# Substitutions in a nanobody against a BetR domain protein

Target, a BetR domain protein: MNKAKLYSALAMKEMHVNDFLKELNNHGLKLSKSAYYSRIRGEQEFDIKEIKTIVKVLNLTREEMNDIFFGELVS

Starting nanobody (VHH), numbered sequentially along the chain: EVQLVESGGGLVQPGRSLTLSCAASGFPFESYIMGWYRQAPGKQRELVAAITNLGTNYADSVKGRFTISRDNAKNSIYLQMNSLRPEDTALYYCAAVSITNSDGEYWGQGTQVTVSS

Predicted complex (target, then binder):
Amino acid sequence: MNKAKLYSALAMKEMHVNDFLKELNNHGLKLSKSAYYSRIRGEQEFDIKEIKTIVKVLNLTREEMNDIFFGELVS
Amino acid sequence: EVQLVESGGGLVQPGRSLTLSCAASGFPFESYIMGWYRQAPGKQRELVAAITNLGTNYADSVKGRFTISRDNAKNSIYLQMNSLRPEDTALYYCAAVSITNSDGEYWGQGTQVTVSS
Repeated sequence: MNKAKLYSALAMKEMHVNDFLKELNNHGLKLSKSAYYSRIRGEQEFDIKEIKTIVKVLNLTREEMNDIFFGELVS
Repeated sequence: EVQLVESGGGLVQPGRSLTLSCAASGFPFESYIMGWYRQAPGKQRELVAAITNLGTNYADSVKGRFTISRDNAKNSIYLQMNSLRPEDTALYYCAAVSITNSDGEYWGQGTQVTVSS
């Protein structure tokens, strides 16, 4: 996961982390601050269902989604 | 009707390789996020690898050992598992998740992988 691109997408929406987690919860994803930051630190990856909800909340395009979450090269 | 059918599981010795396959039908294959999950006894299900048209994502525990791939002509994804370890022992599931359809989430029945000496 490319955290810099995720932070850029949040900044474009003027969303603080608390607002982001609240909006995720409104879309059925209960993600604690602790769980969120474990993904940011790279200790865990976002699940596919978590990615889908983030794409919806941030209104990401397919390219933005891939750049943030699927940026590892297929070789 | 959507179907995901896994195959390729088995019993293997540590350090050996296996290839899992998942044949998909009943949905627009290219527009879905496809992935492999696994669940070991007494543990939570975890994402192993995921693939889209544009890229891949791997769990840290499998990076450099496992490779996910796709074949659009066969509507299939694959998981090449190299340098297998006893901790890779689990039931492996294929999953498909639509980005655009809120109801599009499908799971296979699972295929067992057992790594034991």

All structures and outcomes here are computed predictions, not experimental measurements.

## Trial 1: A50I

Binder A50, in CDR2, rests against target I48. The predicted effect of A50I on binding is a probable impairment. The variant cannot be placed reliably on the target, perhaps because a branched side chain crowds a space that suits a methyl group. The starting design remains the running best.

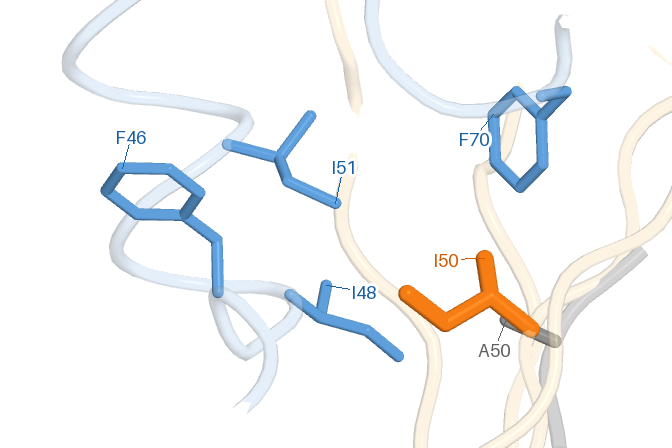
A50I near target F46, I48, I51 and F70, with the old side chain gray, the new one orange and target residues blue. In every panel, a dashed line is a polar contact in that particular model; the text follows the consensus of the predictions, so the two can differ.

## Trial 2: N101E/S102Y

In CDR3, the backbone of N101 hydrogen-bonds to target K52, which S102 only grazes. The model suggests that N101E/S102Y leaves affinity about where it was, and the pair is not kept. Both contacts persist, and binder T56 adds a hydrogen bond to target E72. Neither substituted side chain appears to contribute much.

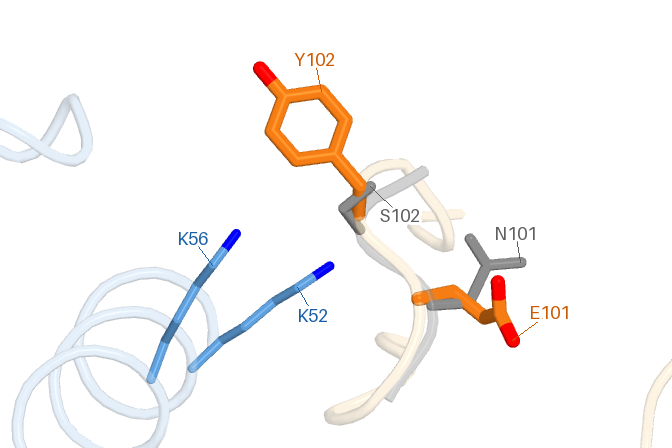
N101E/S102Y near target K52 and K56.

## Trial 3: L54V

L54, in CDR2, lies against target N66. L54V is evaluated for its effect on binding, and the computed call is favorable, making this the running best. V54 still meets N66, while binder I99 gains contact with target K52. The shorter side chain may let the loops settle more closely onto the target.

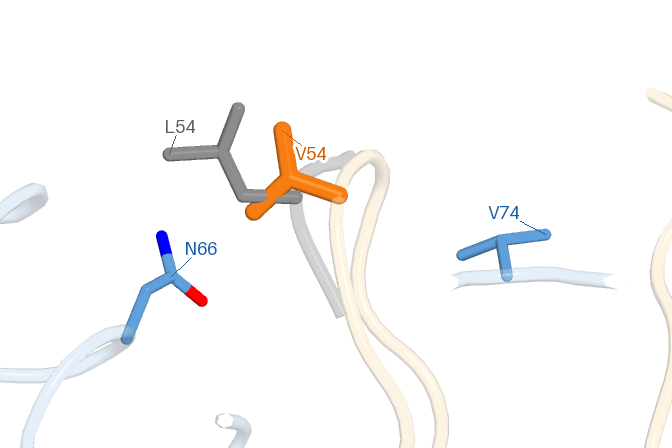
L54V beside target N66 and V74.

## Trial 4: T56A

T56, in CDR2, hydrogen-bonds to the backbone of target E72 through both its own backbone and its hydroxyl. Given T56A, the binder is expected to bind better, and the substitution joins L54V in the running best. A56 retains only the backbone bond, and binder A50 loses a contact with target F70. These losses do not explain the gain, though a small residue may ease the pairing of the backbones.

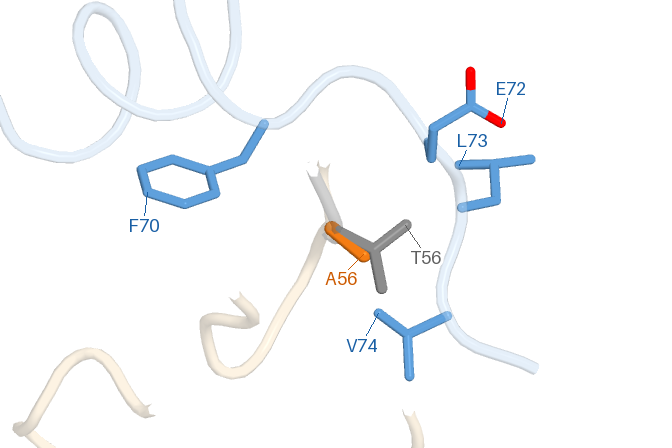
T56A alongside target F70, E72, L73 and V74.

## Trial 5: A59Y/E105L

A59, in CDR2, has marginal contact with target E45, while E105, in CDR3, lies against target K49 and forms a salt bridge with it. The prediction for A59Y/E105L is a probable large impairment, and the pair is dropped. No dependable binding arrangement emerges. Leucine cannot form the salt bridge and tyrosine adds considerable bulk, so either could be responsible.

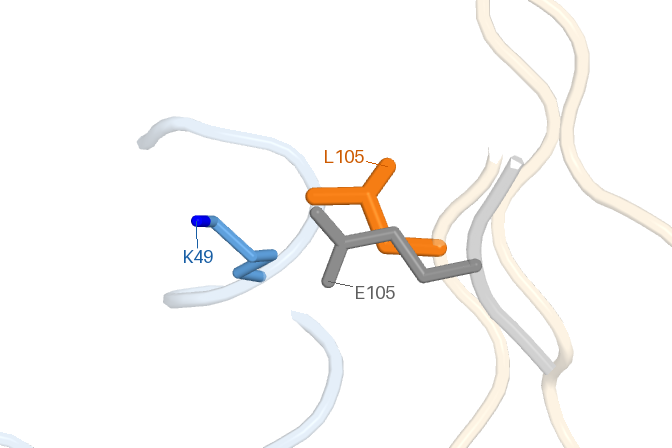
E105L near target K49, with the variant laid onto the earlier design's pose.

## Trial 6: V54I/A56T

In CDR2, V54 touches target N66 and A56 pairs with the backbone of target E72. The model suggests that V54I/A56T leaves affinity lower than that of the running best, so V54 and A56 stay. I54 still contacts N66, T56 restores the hydroxyl bond, and binder D60 comes near the similarly charged target E45. Undoing T56A plausibly accounts for some of the loss, but the share of V54I is unresolved.

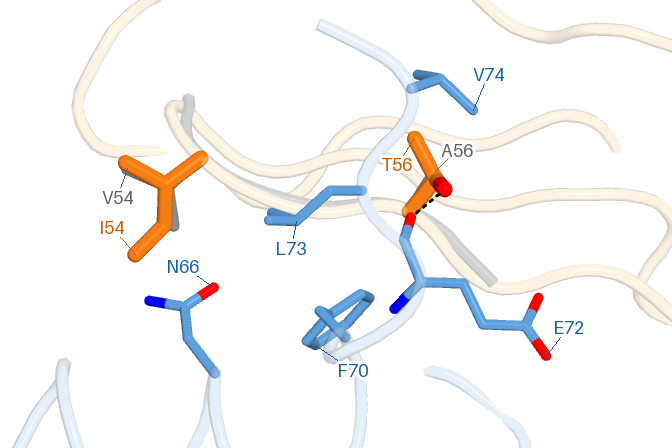
V54I/A56T with target N66, F70, E72 and V74.

## Trial 7: A56T/N57I

A56 makes its backbone bond to target E72, while its CDR2 neighbor N57 hydrogen-bonds to the backbone of target F69 and leans on F70. For A56T/N57I, the computed call on binding is neutral, and the running best stands.

I57 contacts target E45 and F70, and binder A50 regains F70. T56 loses the E72 bond and only brushes F70, while binder I51 and Y58 part from target V74 and E72, respectively. New packing may offset a looser hold on the target's C-terminal loop.

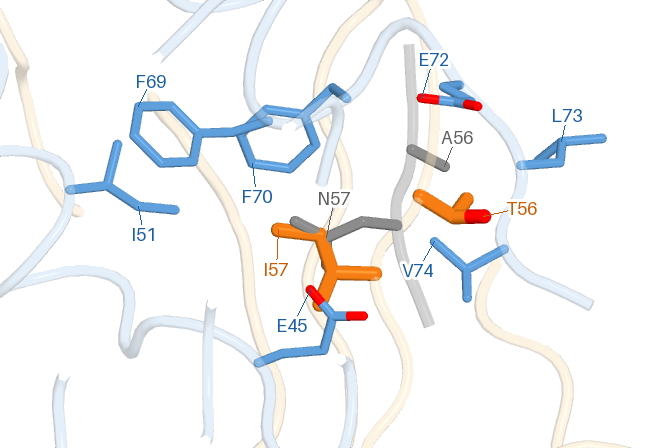
A56T/N57I among target E45, F69, F70, E72 and V74.

## Trial 8: S31T/V97A

The backbone of S31, in CDR1, hydrogen-bonds to target R62, and V97, in CDR3, touches target I48. With S31T/V97A, the binder is expected to bind much as before, and neither is retained.

T31 rests against R62 without the hydrogen bond, and A97 scarcely reaches target I48 and K52. Binder L47 shifts from target I48 to D47, A50 gains target F70, and I99 gains target R62, while A56 and Y58 lose target E72. These scattered changes may roughly cancel.

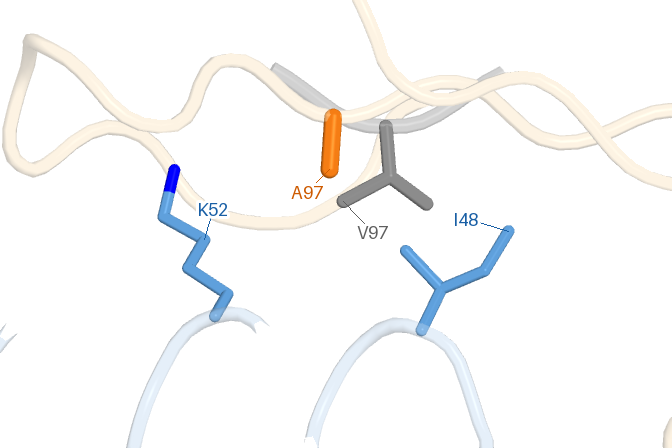
V97A beside target I48 and K52.

## Trial 9: N57Y

Binder N57 bonds to the backbone of target F69 and contacts F70. The modelled effect of N57Y is a probable impairment, so N57 stays. Y57 reaches target E45, I51 and F70 and bonds to the backbone of F46 instead, while binder D60 approaches target E45. Accommodating a rigid ring, along with repulsion between the two acids, may cost more than the added contacts return.

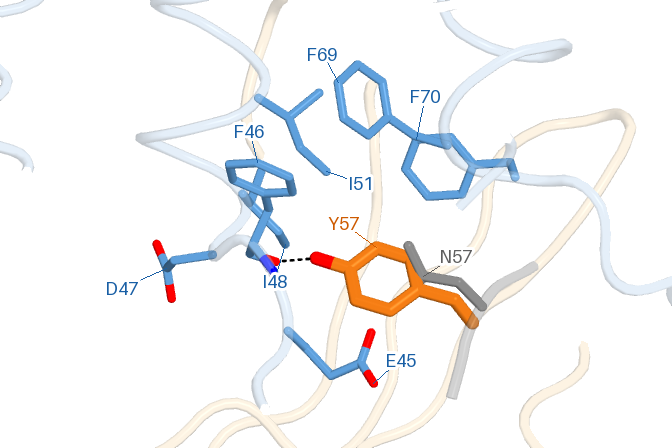
N57Y among target E45, F46, I51, F69 and F70.

## Trial 10: N101L

N101, in CDR3, hydrogen-bonds to target K52 through its backbone. The model suggests that N101L leaves affinity essentially unchanged, and it is not adopted. L101 makes the same bond, which probably explains why a nonpolar side chain serves as well as a polar one.

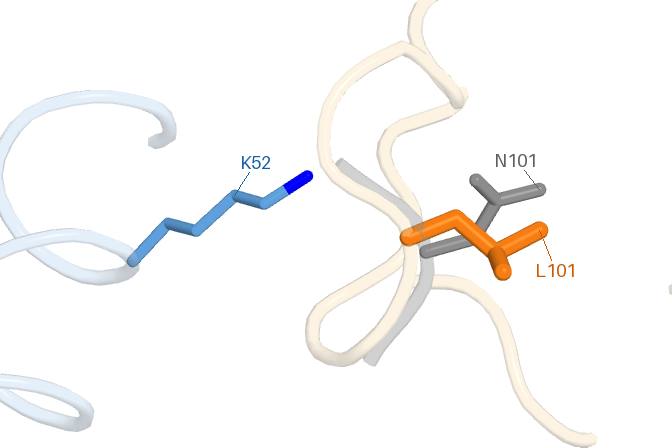
N101L beside target K52.

## Trial 11: N57M/N101D

N57, in CDR2, engages target F69 and F70, and the backbone of N101, in CDR3, bonds to target K52. N57M/N101D is evaluated for binding, and the computed call is strongly favorable. Both join L54V/T56A in the running best.

M57 gives up the F69 hydrogen bond and lies against target E45 and F70, while D101 keeps the backbone bond. Flexible, nonpolar methionine may fit beside F70 more easily than tyrosine. Aspartate may complement the charge of K52, although glutamate brought no predicted gain in trial 2. Neither substitution is tested alone, so the credit cannot be divided.

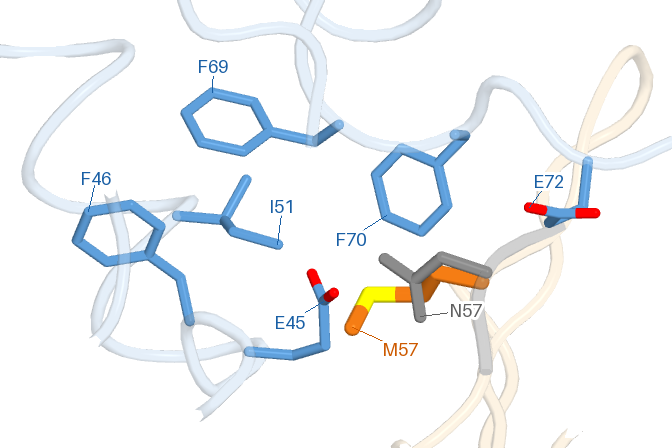
N57M among target E45, F46, I51, F69 and F70.

## Trial 12: V97T

V97, in CDR3, sits against target I48. Given V97T, the binder is expected to bind worse, and valine is kept. T97 still touches I48, but framework Y37 loses its packing against target D47 and I48, as does binder E105 against target K49. Threonine resembles valine in shape, so the likely cause is a hydroxyl unsettling a hydrophobic patch.

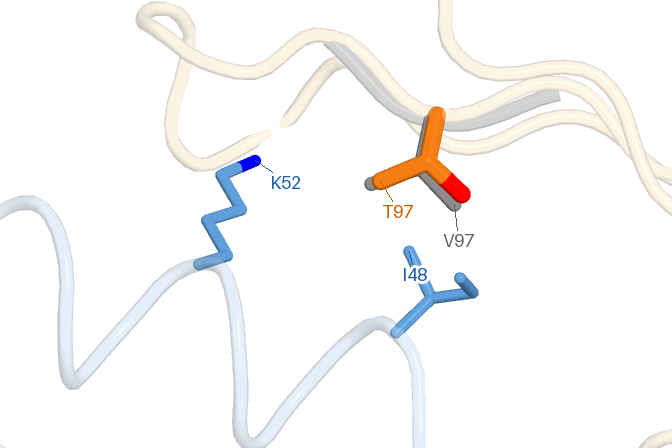
V97T beside target I48 and K52.

## Trial 13: S31G/I33R

In CDR1, the S31 backbone bonds to target R62, and I33 nestles among target I48, M65 and F70. The prediction for S31G/I33R is a probable large impairment, and the running best is unchanged. The model finds no convincing placement for the variant. A long, charged arginine in a hydrophobic patch is a plausible cause, but glycine may also loosen the loop.

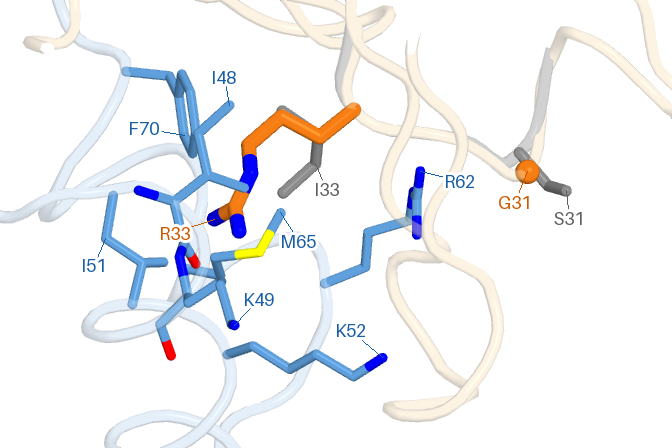
S31G/I33R near target I48, R62, M65 and F70, with the variant laid onto the earlier design's pose.

## Trial 14: T52Q

T52, in CDR2, hydrogen-bonds to target N66 and fits against both N66 and F70. The model suggests that T52Q leaves affinity far lower, and it is discarded. Q52 touches target M65 and F70 but loses N66, while binder M57 gains target I51. Glutamine is probably too long to put its polar group where the threonine hydroxyl sits.

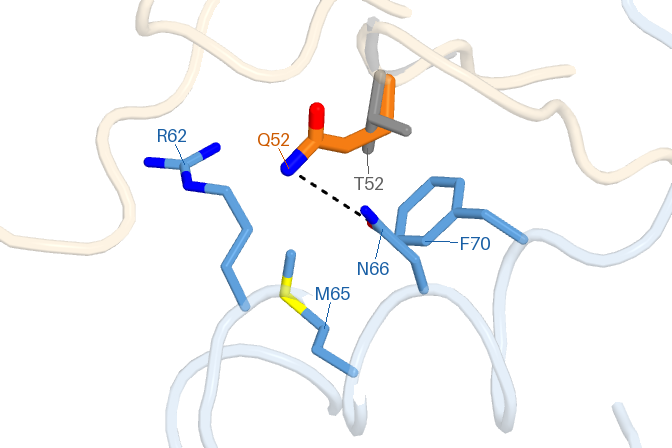
T52Q near target R62, M65, N66 and F70.

## Trial 15: I99L

I99, in CDR3, contacts target K52, V55 and M65. For I99L, the computed call on binding is neutral, and isoleucine stays. L99 keeps K52 and M65 but loses V55, suggesting that hydrophobic bulk matters more here than exact branching.

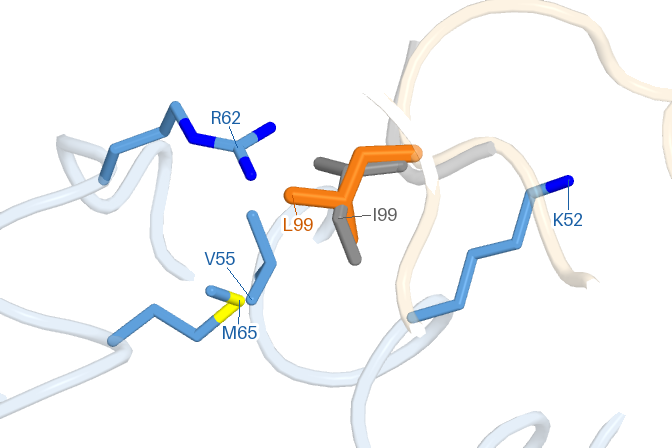
I99L among target K52, V55, R62 and M65.

## Trial 16: S98D

S98, in CDR3, makes a backbone hydrogen bond to target K52. With S98D, the binder is expected to bind worse, so serine is retained. D98 preserves the bond, but binder E105 no longer lies against target K49. Another acid in a loop already carrying D101 and E105 may shift its conformation.

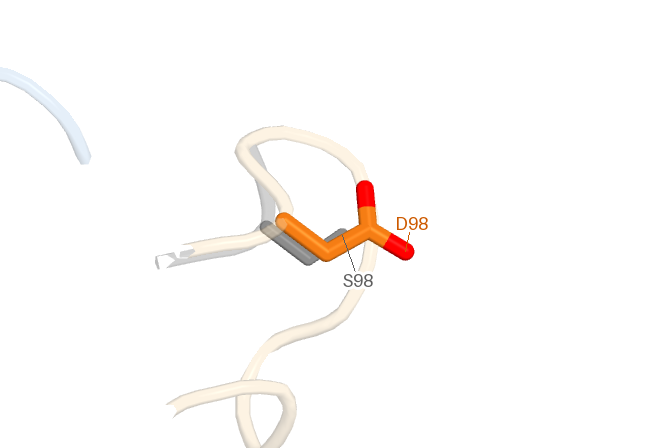
S98D, with no target residue close enough to be drawn.

## Final design

The overall best carries L54V/T56A/N57M/N101D. It is predicted to bind far better than the starting design, with a confidently modelled interface.

Final sequence: EVQLVESGGGLVQPGRSLTLSCAASGFPFESYIMGWYRQAPGKQRELVAAITNVGAMYADSVKGRFTISRDNAKNSIYLQMNSLRPEDTALYYCAAVSITDSDGEYWGQGTQVTVSS

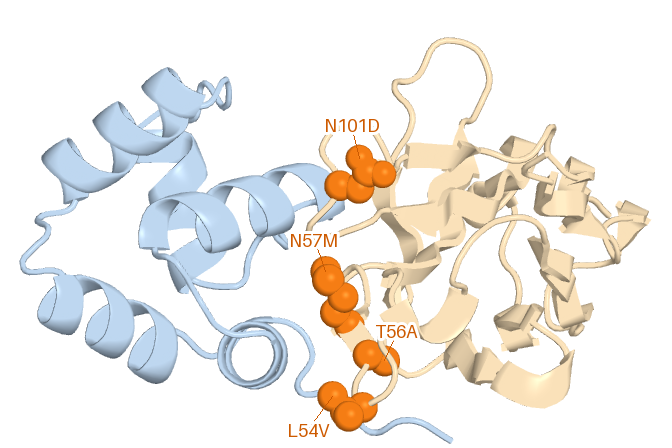
The final complex, with the target pale blue, the binder pale orange and side chains that differ from the start as orange spheres.

## What the predictions favor for this target

The predictions favor a hydrophobic center over target I48, M65 and F70, covered by binder I33, L47, A50, M57, V97 and I99. Position 50 appears to need a small side chain, 97 a nonpolar one, and 99 accepts isoleucine or leucine. In CDR2, the preference is for compact valine at 54, alanine at 56 and flexible methionine at 57, the last tested only with D101.

Polar contacts surround this center. A short hydroxyl side chain at binder 52 suits target N66. Binder Y37 hydrogen-bonds to target D47 and binder E105 pairs with target K49, though neither is varied alone. Binder positions 31, 56, 98 and 101 bond through their backbones, and 101 tolerates varied side chains.

The predictions argue against bulk at 50, tyrosine at 57, a longer polar residue at 52, a hydroxyl at 97 and an acid at 98. Paired substitutions also suggest avoiding a charge at 33 and the loss of the acid at 105.